Scientist: The target is a DUF3857 domain-containing protein from Algibacter, possibly just one domain of it: MKLTSLLLTLCFSLTVFAQDYHFGKVSKEELQEKFNPLDSSASATYLYKYRKSFYEYVEPSGFRLVTEVHERIKIYNQEGFDYATKTNRLSTSGGSDEEIRNLKAYTYHLVNGKVEETKLSKDGIFKTELSKYTNEYKFTMPDIKPGCIVEYKYRVNSPIYI

The starting nanobody, numbered sequentially along its chain, is: QVQLQESGGGLVMTGGSLRLSCAVSGRTYSVGYIAWFRQAPGKEREFVSGMMWPKGKTYSADSVKDRFTISRDKTKNTVYLQMNSLKPEDTAVYYCAASLSAGAKGRRSPSYYYYWGQGTQVTVSS

Predicted starting complex, target first:
Amino acid sequence: MKLTSLLLTLCFSLTVFAQDYHFGKVSKEELQEKFNPLDSSASATYLYKYRKSFYEYVEPSGFRLVTEVHERIKIYNQEGFDYATKTNRLSTSGGSDEEIRNLKAYTYHLVNGKVEETKLSKDGIFKTELSKYTNEYKFTMPDIKPGCIVEYKYRVNSPIYI
Amino acid sequence: QVQLQESGGGLVMTGGSLRLSCAVSGRTYSVGYIAWFRQAPGKEREFVSGMMWPKGKTYSADSVKDRFTISRDKTKNTVYLQMNSLKPEDTAVYYCAASLSAGAKGRRSPSYYYYWGQGTQVTVSS
Repeated sequence: MKLTSLLLTLCFSLTVFAQDYHFGKVSKEELQEKFNPLDSSASATYLYKYRKSFYEYVEPSGFRLVTEVHERIKIYNQEGFDYATKTNRLSTSGGSDEEIRNLKAYTYHLVNGKVEETKLSKDGIFKTELSKYTNEYKFTMPDIKPGCIVEYKYRVNSPIYI
Repeated sequence: QVQLQESGGGLVMTGGSLRLSCAVSGRTYSVGYIAWFRQAPGKEREFVSGMMWPKGKTYSADSVKDRFTISRDKTKNTVYLQMNSLKPEDTAVYYCAASLSAGAKGRRSPSYYYYWGQGTQVTVSS
């Protein structure tokens, strides 16, 4: 195999995998997909799954760990519906609690050839105390149907205990 | 995933009362809505009363809201339909249904619900 042929194949592969996913830019093509071509038995597929953690300084309390989450999930059938419920366990420590901020979440459908969206409302958000050290933050997406796409983003702010 | 089993149907006289039960089992942590539907002979399945499962808020069809009350026992994972002042036009097969969606739009439509019980017959005689 010649080096030039290998280089071209690698460049093509890198450009395909470097594609950005903009929140809310769900296409007709994503909604029209009937099955995962890499696994035709999949009930759901992560079209995009992003998680990044970093420290930020906040006056006057100091540093905290921030985790940003953005996920887009194609749900093919009824057995995939559980992917439309996201659960986070948040630590609690005497007024220094983990918290979820900036939650945005939408369910997308193809209706008469058009992309339609349904926004997650407060009615779909559930906060439960599991113990004195742990809260559960759960959200359930609206309007789940076979072939829909769910997309959400949020940040988790974590106090630092070093 | 979610299984539903109705019970409590039967024959009752006009003006009487009946309580239906719906036992909910399986992966119930993802359930958004549970609702009662009914289907009379020769008619389409119609919405009766429903509940947003995690929070317990209820909603009912206008035709029954003064006579029927939906309630739950979360410790038994059971939903009830109390039917009072029954009329012959209430005669139908009553179905319990569940949806994993949390949004309110479309929750009165049978197509919103992907999990169904087998139904229980209610007959109201004069």

Colleague: All structures and outcomes here are computed, so a prediction rather than an assay decides each verdict.

Scientist: If the starting nanobody, our parent sequence, acquires S101H/Y115T, which way does binding move?

Colleague: Sharply downward, by prediction. In the parent's CDR3, Ser101 hydrogen bonds to the backbone of target Asp143 and Ile144, and Tyr115 rests against target Gln78. The variant has no reliable pose. Histidine may crowd that backbone, or threonine may be too short to replace the ring.

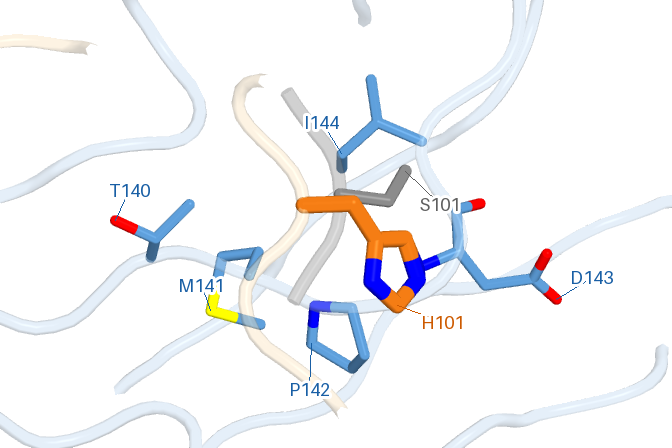
S101H near target Asp143 and Ile144, with the old side chain gray, the new one orange and target residues blue. These views use one predicted model apiece and draw its polar contacts as dashes; the text follows the consensus of the predictions, so the two can differ.

Scientist: Is M52N/L100F expected to keep, gain or lose binding?

Colleague: It is expected to gain a great deal, and becomes the parent sequence. In CDR2, Met52 lay against target Asp123 and Phe126, whereas Asn52 hydrogen bonds to the Asp123 backbone. In CDR3, Phe100 keeps leucine's contact with target Phe81 and also reaches Asp82, plausibly because a ring covers more of that helix. Binder Tyr29 gains contacts with target Thr87 and Glu136, while binder Gln1 loses a hydrogen bond. Either mutation could be responsible.

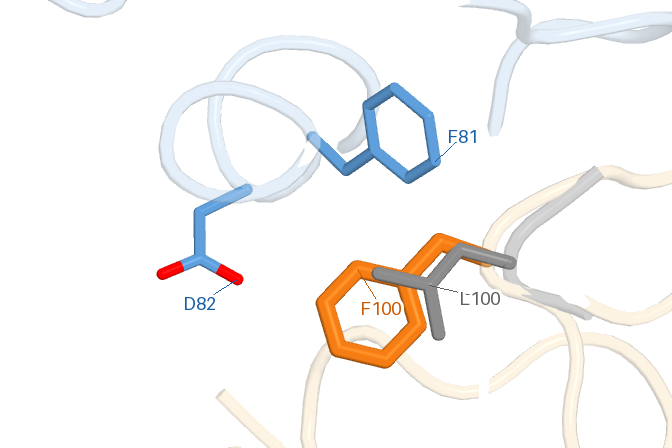
L100F beside target Phe81 and Asp82.

Scientist: Is R27Q/N52S predicted to bind more strongly?

Colleague: No, far more weakly. In CDR1, Gln27 still touches target Asp82 but lacks the charge for arginine's salt bridge. The shorter Ser52 loses the hydrogen bond to target Asp123 and makes no lasting contact. Both losses probably matter.

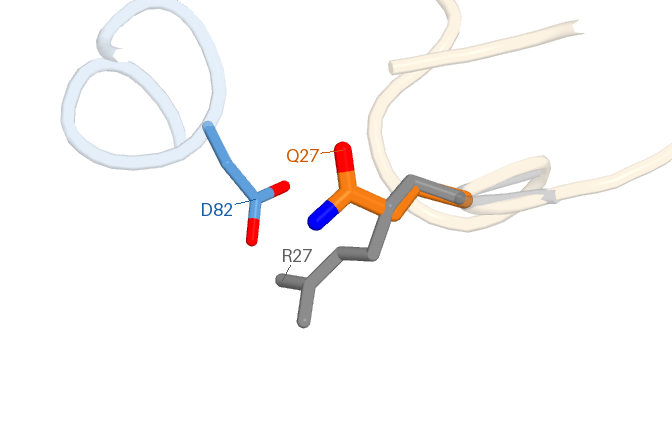
R27Q beside target Asp82.

Scientist: I need a binder at least as good as the parent sequence. Does Y29P/Y33F clear that bar?

Colleague: No, the prediction falls far short, with no trustworthy pose. The parent's Tyr29 hydrogen bonds to target Thr87 and Glu136, and its backbone bonds to Lys138. Proline has neither the hydroxyl nor a backbone NH, making it the likelier culprit, since binder Tyr33 only grazes target Asp123.

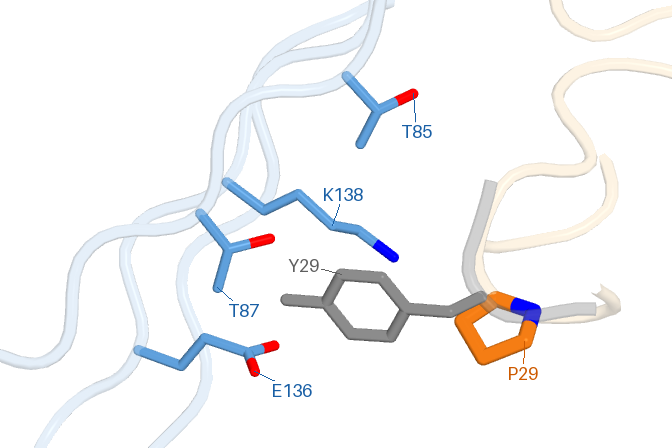
Y29P near target Thr85, Thr87, Glu136 and Lys138.

Scientist: Could Y29N/F100L boost affinity?

Colleague: No, predicted binding drops. Binder Asn29 hydrogen bonds to target Lys138 through both backbone and side chain, but gives up Thr87 and Glu136. Binder Leu100 retains target Phe81 and loses Asp82. The smaller residues seem to preserve the pose while covering less surface.

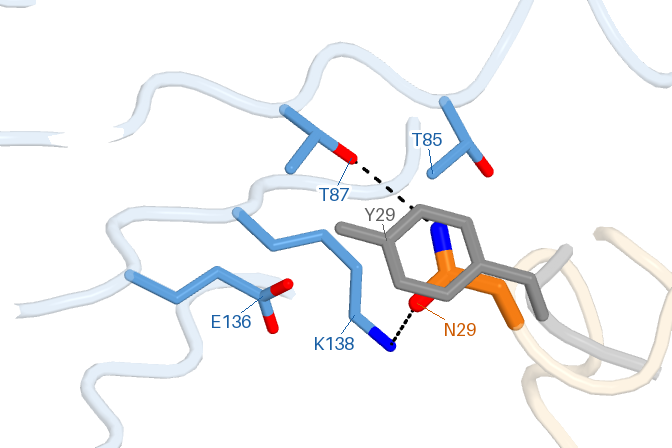
Y29N near target Thr87, Glu136 and Lys138.

Scientist: Where would N52R/K55Y take binding?

Colleague: Far downward, the prediction says, and the pose becomes uncertain. In the parent's CDR2, Asn52 and Lys55 hydrogen bond to the backbone of target Asp123 and Lys122 respectively, and Lys55 lies against Phe126. Arginine might seem suited to a nearby aspartate, but these bulkier replacements may not fit the backbone of that loop.

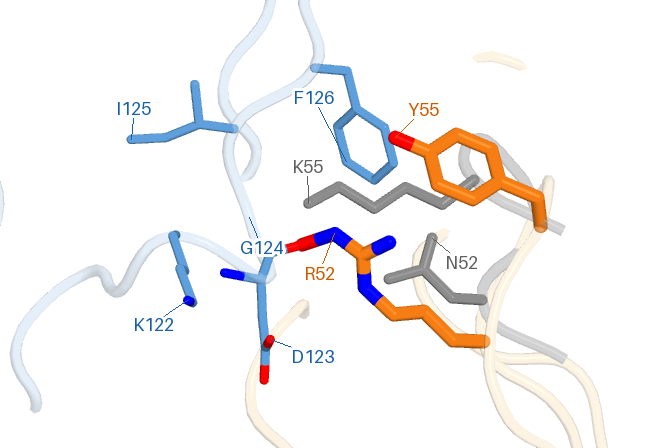
N52R/K55Y beside the target segment from Lys122 to Phe126.

Scientist: Should P54I/F100G keep, gain or lose binding?

Colleague: It is predicted to lose heavily. Binder Pro54 normally sits against target Phe126, and binder Phe100 against Phe81 and Asp82. No dependable pose emerges. Glycine removes the whole ring and may loosen CDR3, though isoleucine could contribute too.

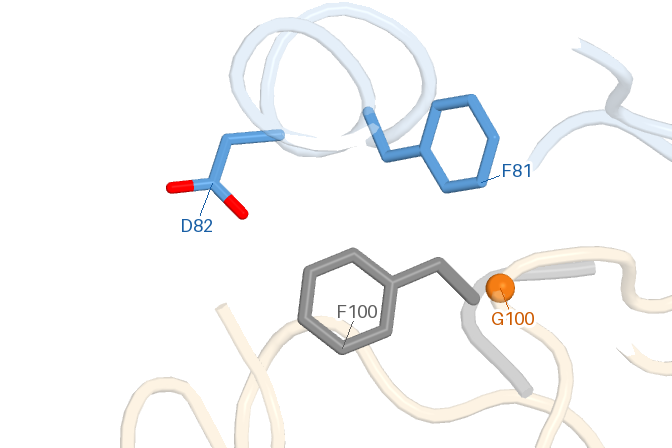
F100G beside target Phe81 and Asp82.

Scientist: Is K55Y/A104T predicted to bind more tightly?

Colleague: No, much more weakly, again without a settled pose. Ala104 in CDR3 only brushes target Asp123. Both designs carrying Tyr55 fare badly, which suggests that lysine's flexible reach to the target's Lys122 backbone matters, although neither isolates that mutation.

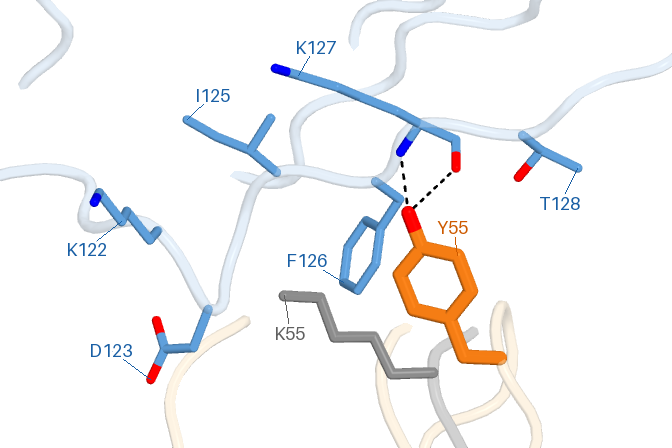
K55Y near target Lys122, Asp123 and Phe126.

Scientist: Does S101D/Y114F at least match the parent sequence?

Colleague: No, it is predicted to fall well below, with no credible pose. Binder Ser101 hydrogen bonds to the target's Ile144 backbone, and aspartate there would bring negative charge near target Asp143. Tyr114 in CDR3 nestles against target Gln78, Phe81 and Pro146. Phenylalanine keeps that ring, so I suspect the aspartate more.

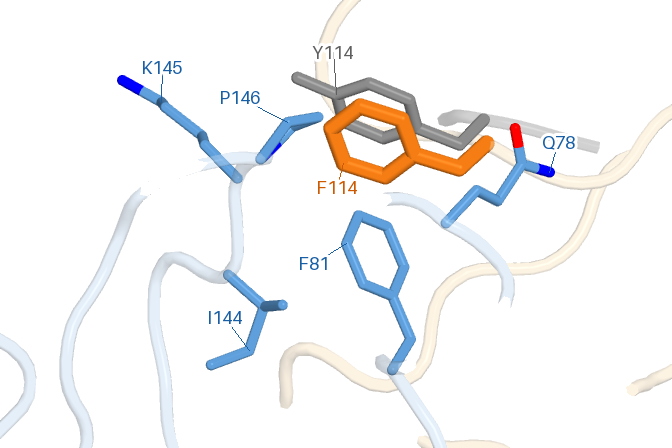
Y114F among target Gln78, Phe81 and Pro146.

Scientist: Might Y29L/Y114K strengthen binding?

Colleague: No, expected binding falls steeply, and the complex cannot be placed with confidence. Leucine cannot reproduce binder Tyr29's hydrogen bonds to target Thr87 and Glu136. Lys114 trades the ring lying on target Phe81 and Pro146 for a charge near target Lys145, probably a poor exchange.

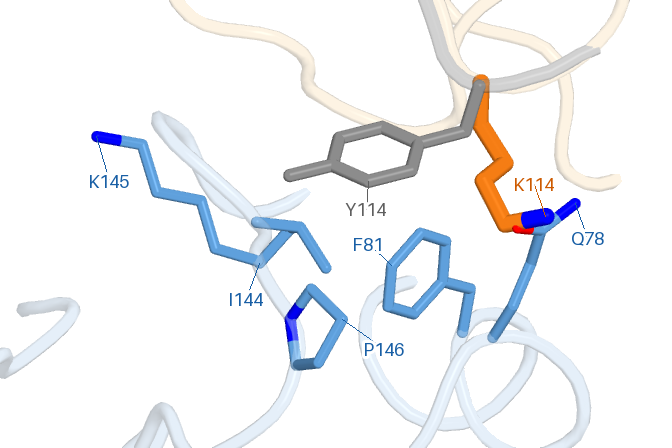
Y114K laid onto the parent's pose, near target Phe81, Lys145 and Pro146.

Scientist: Suppose the parent sequence acquires N52F/G106D. Which way does binding go?

Colleague: Downward, in the prediction. Binder Phe52 cannot make asparagine's hydrogen bond and hardly meets target Asp123. Gly106 in CDR3 had no persistent contact. Asp106 bonds to the backbone of target Asp143, but sits close to its negative charge, which may cancel the benefit.

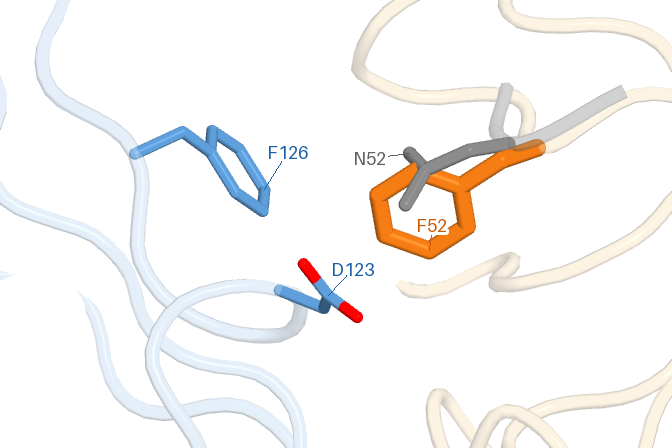
N52F near target Asp123 and Phe126.

Scientist: Is S30T/Y115V expected to keep, gain or lose binding?

Colleague: A large loss is expected, with no reliable pose. In the parent, Ser30 of CDR1 hydrogen bonds to target Asp82, while Tyr115 bonds to the target's Gln78 backbone and leans on Gln78 and Phe81. Threonine keeps a hydroxyl, so suspicion falls more on valine, another short substitute for Tyr115.

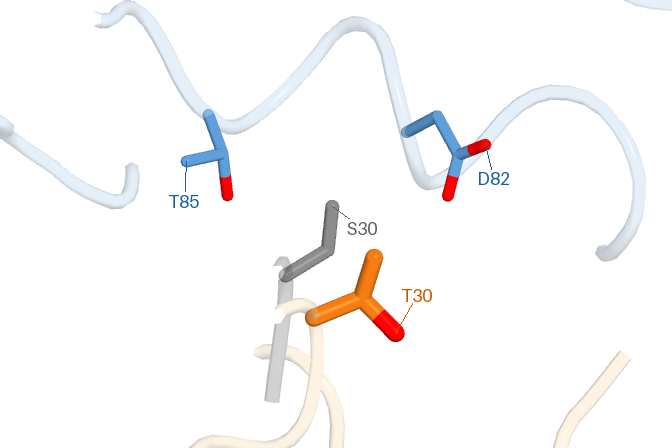
S30T near target Asp82 and Thr85.

Scientist: Is P54Q/A104K predicted to bind more strongly?

Colleague: No, it appears comparable, so the parent sequence stays. Binder Gln54 keeps proline's contact with target Phe126 and adds a hydrogen bond to Lys138. Binder Lys104 presses against target Asp123, which alanine only brushed. The contacts don't explain why these additions bring no gain, but proline is evidently replaceable in this pairing.

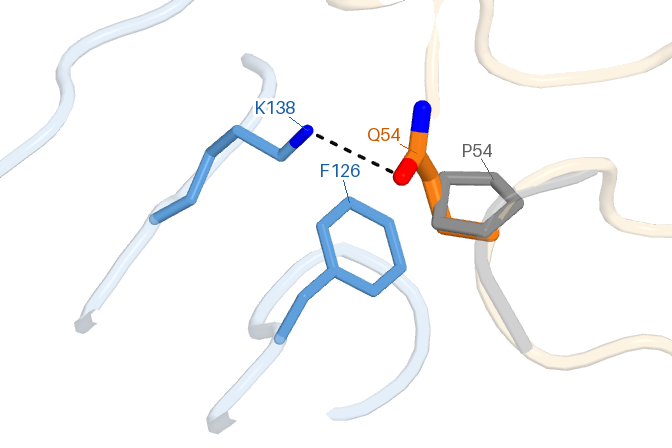
P54Q beside target Phe126 and Lys138.

Scientist: Does P54S/A102N meet the parent's standard?

Colleague: No, it is predicted to miss by a wide margin, and its pose is unresolved. Ala102 in CDR3 sits against target Thr140 and pairs backbone to backbone with Met141, so asparagine may be too large for that close approach. Binder Ser54 may also cover target Phe126 less well than proline or glutamine.

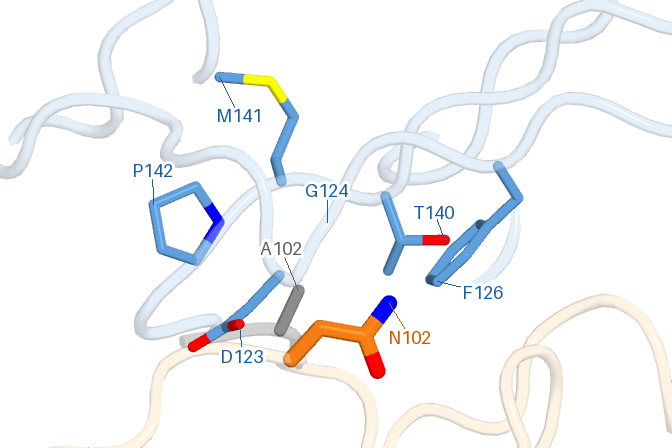
A102N laid onto the parent's pose, near target Thr140 and Met141.

Scientist: Could R27K/S30Y raise affinity?

Colleague: Yes, predicted binding improves, and this becomes the parent sequence. Binder Lys27 keeps the salt bridge to target Asp82, though not arginine's packing. Binder Tyr30 exchanges serine's hydrogen bond to Asp82 for ring contact with Asp82 and Thr85. That broader coverage may be the benefit, even though binder Tyr115 and Tyr29 lose some contacts.

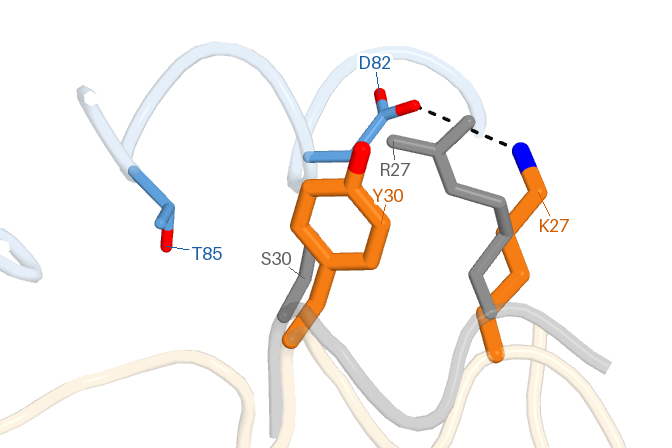
R27K/S30Y beside target Asp82 and Thr85.

Scientist: If this new parent sequence acquires P54I/F100G, where does binding move?

Colleague: Steeply downward in the prediction, as before, with no dependable pose. The changes in CDR1 apparently cannot compensate for replacing binder Pro54 against target Phe126 and removing binder Phe100's ring from target Phe81 and Asp82.

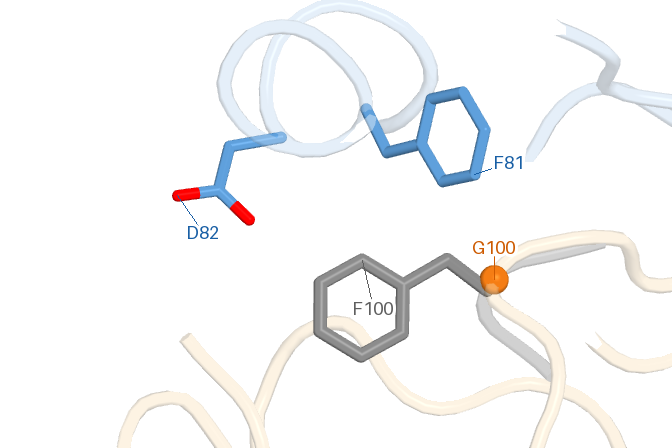
F100G near target Phe81 and Asp82.

Scientist: Would G32V/A104N keep, gain or lose binding?

Colleague: It is predicted to gain, and both mutations are carried forward. Gly32 in CDR1 made no stable contact, whereas Val32 settles against target Phe126 and Thr140, plausibly filling a gap with nonpolar surface. Binder Asn104 only skims target Asp123, as alanine did. Binder Tyr33 gains a hydrogen bond to Asp123, and binder Ala102 loses contact with Thr140. Valine looks the likelier contributor, though it is not isolated.

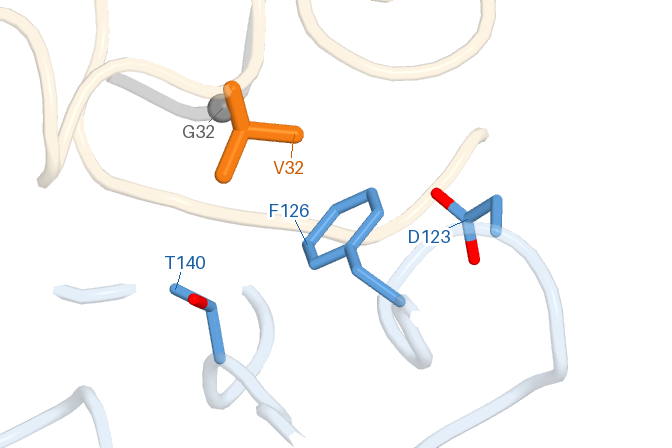
G32V near target Asp123, Phe126 and Thr140.

Scientist: Which design is best overall?

Colleague: That last one, carrying R27K/S30Y/G32V/M52N/L100F/A104N. It has a confidently modelled interface and is predicted to bind far better than the start: QVQLQESGGGLVMTGGSLRLSCAVSGKTYYVVYIAWFRQAPGKEREFVSGMNWPKGKTYSADSVKDRFTISRDKTKNTVYLQMNSLKPEDTAVYYCAASFSAGNKGRRSPSYYYYWGQGTQVTVSS

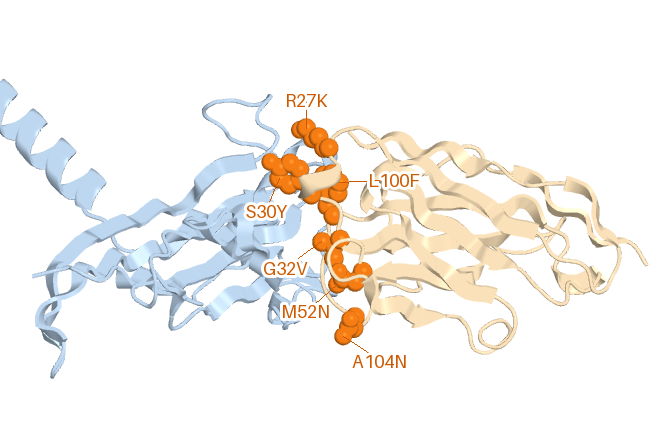
The final complex, with the target pale blue, the binder pale orange and side chains that differ from the start as orange spheres.

Scientist: What does this target want from a binder?

Colleague: Along the target's helical patch, the predictions favor aromatic rings: binder Phe100 and Tyr114 on Phe81, Tyr115 on Gln78, and Tyr30 on Asp82 and Thr85. They also favor a positive charge at binder position 27 to pair with target Asp82.

On the target's strands, they favor binder Tyr29 for hydrogen bonds to Thr87, Glu136 and Lys138, with Val32 and Pro54 covering Phe126. At the target's loops, they favor side chains that bond to backbone: binder Asn52 to Asp123, Lys55 to Lys122, and Ser101 to Ile144. A small residue at binder position 102 seems to suit the backbone pairing with target Met141.

They argue against removing the binder's interface rings, adding bulk at its positions 52, 55, 101 or 102, and placing acidic residues near target Asp143. Because the mutations come in pairs, each single-position preference remains an inference.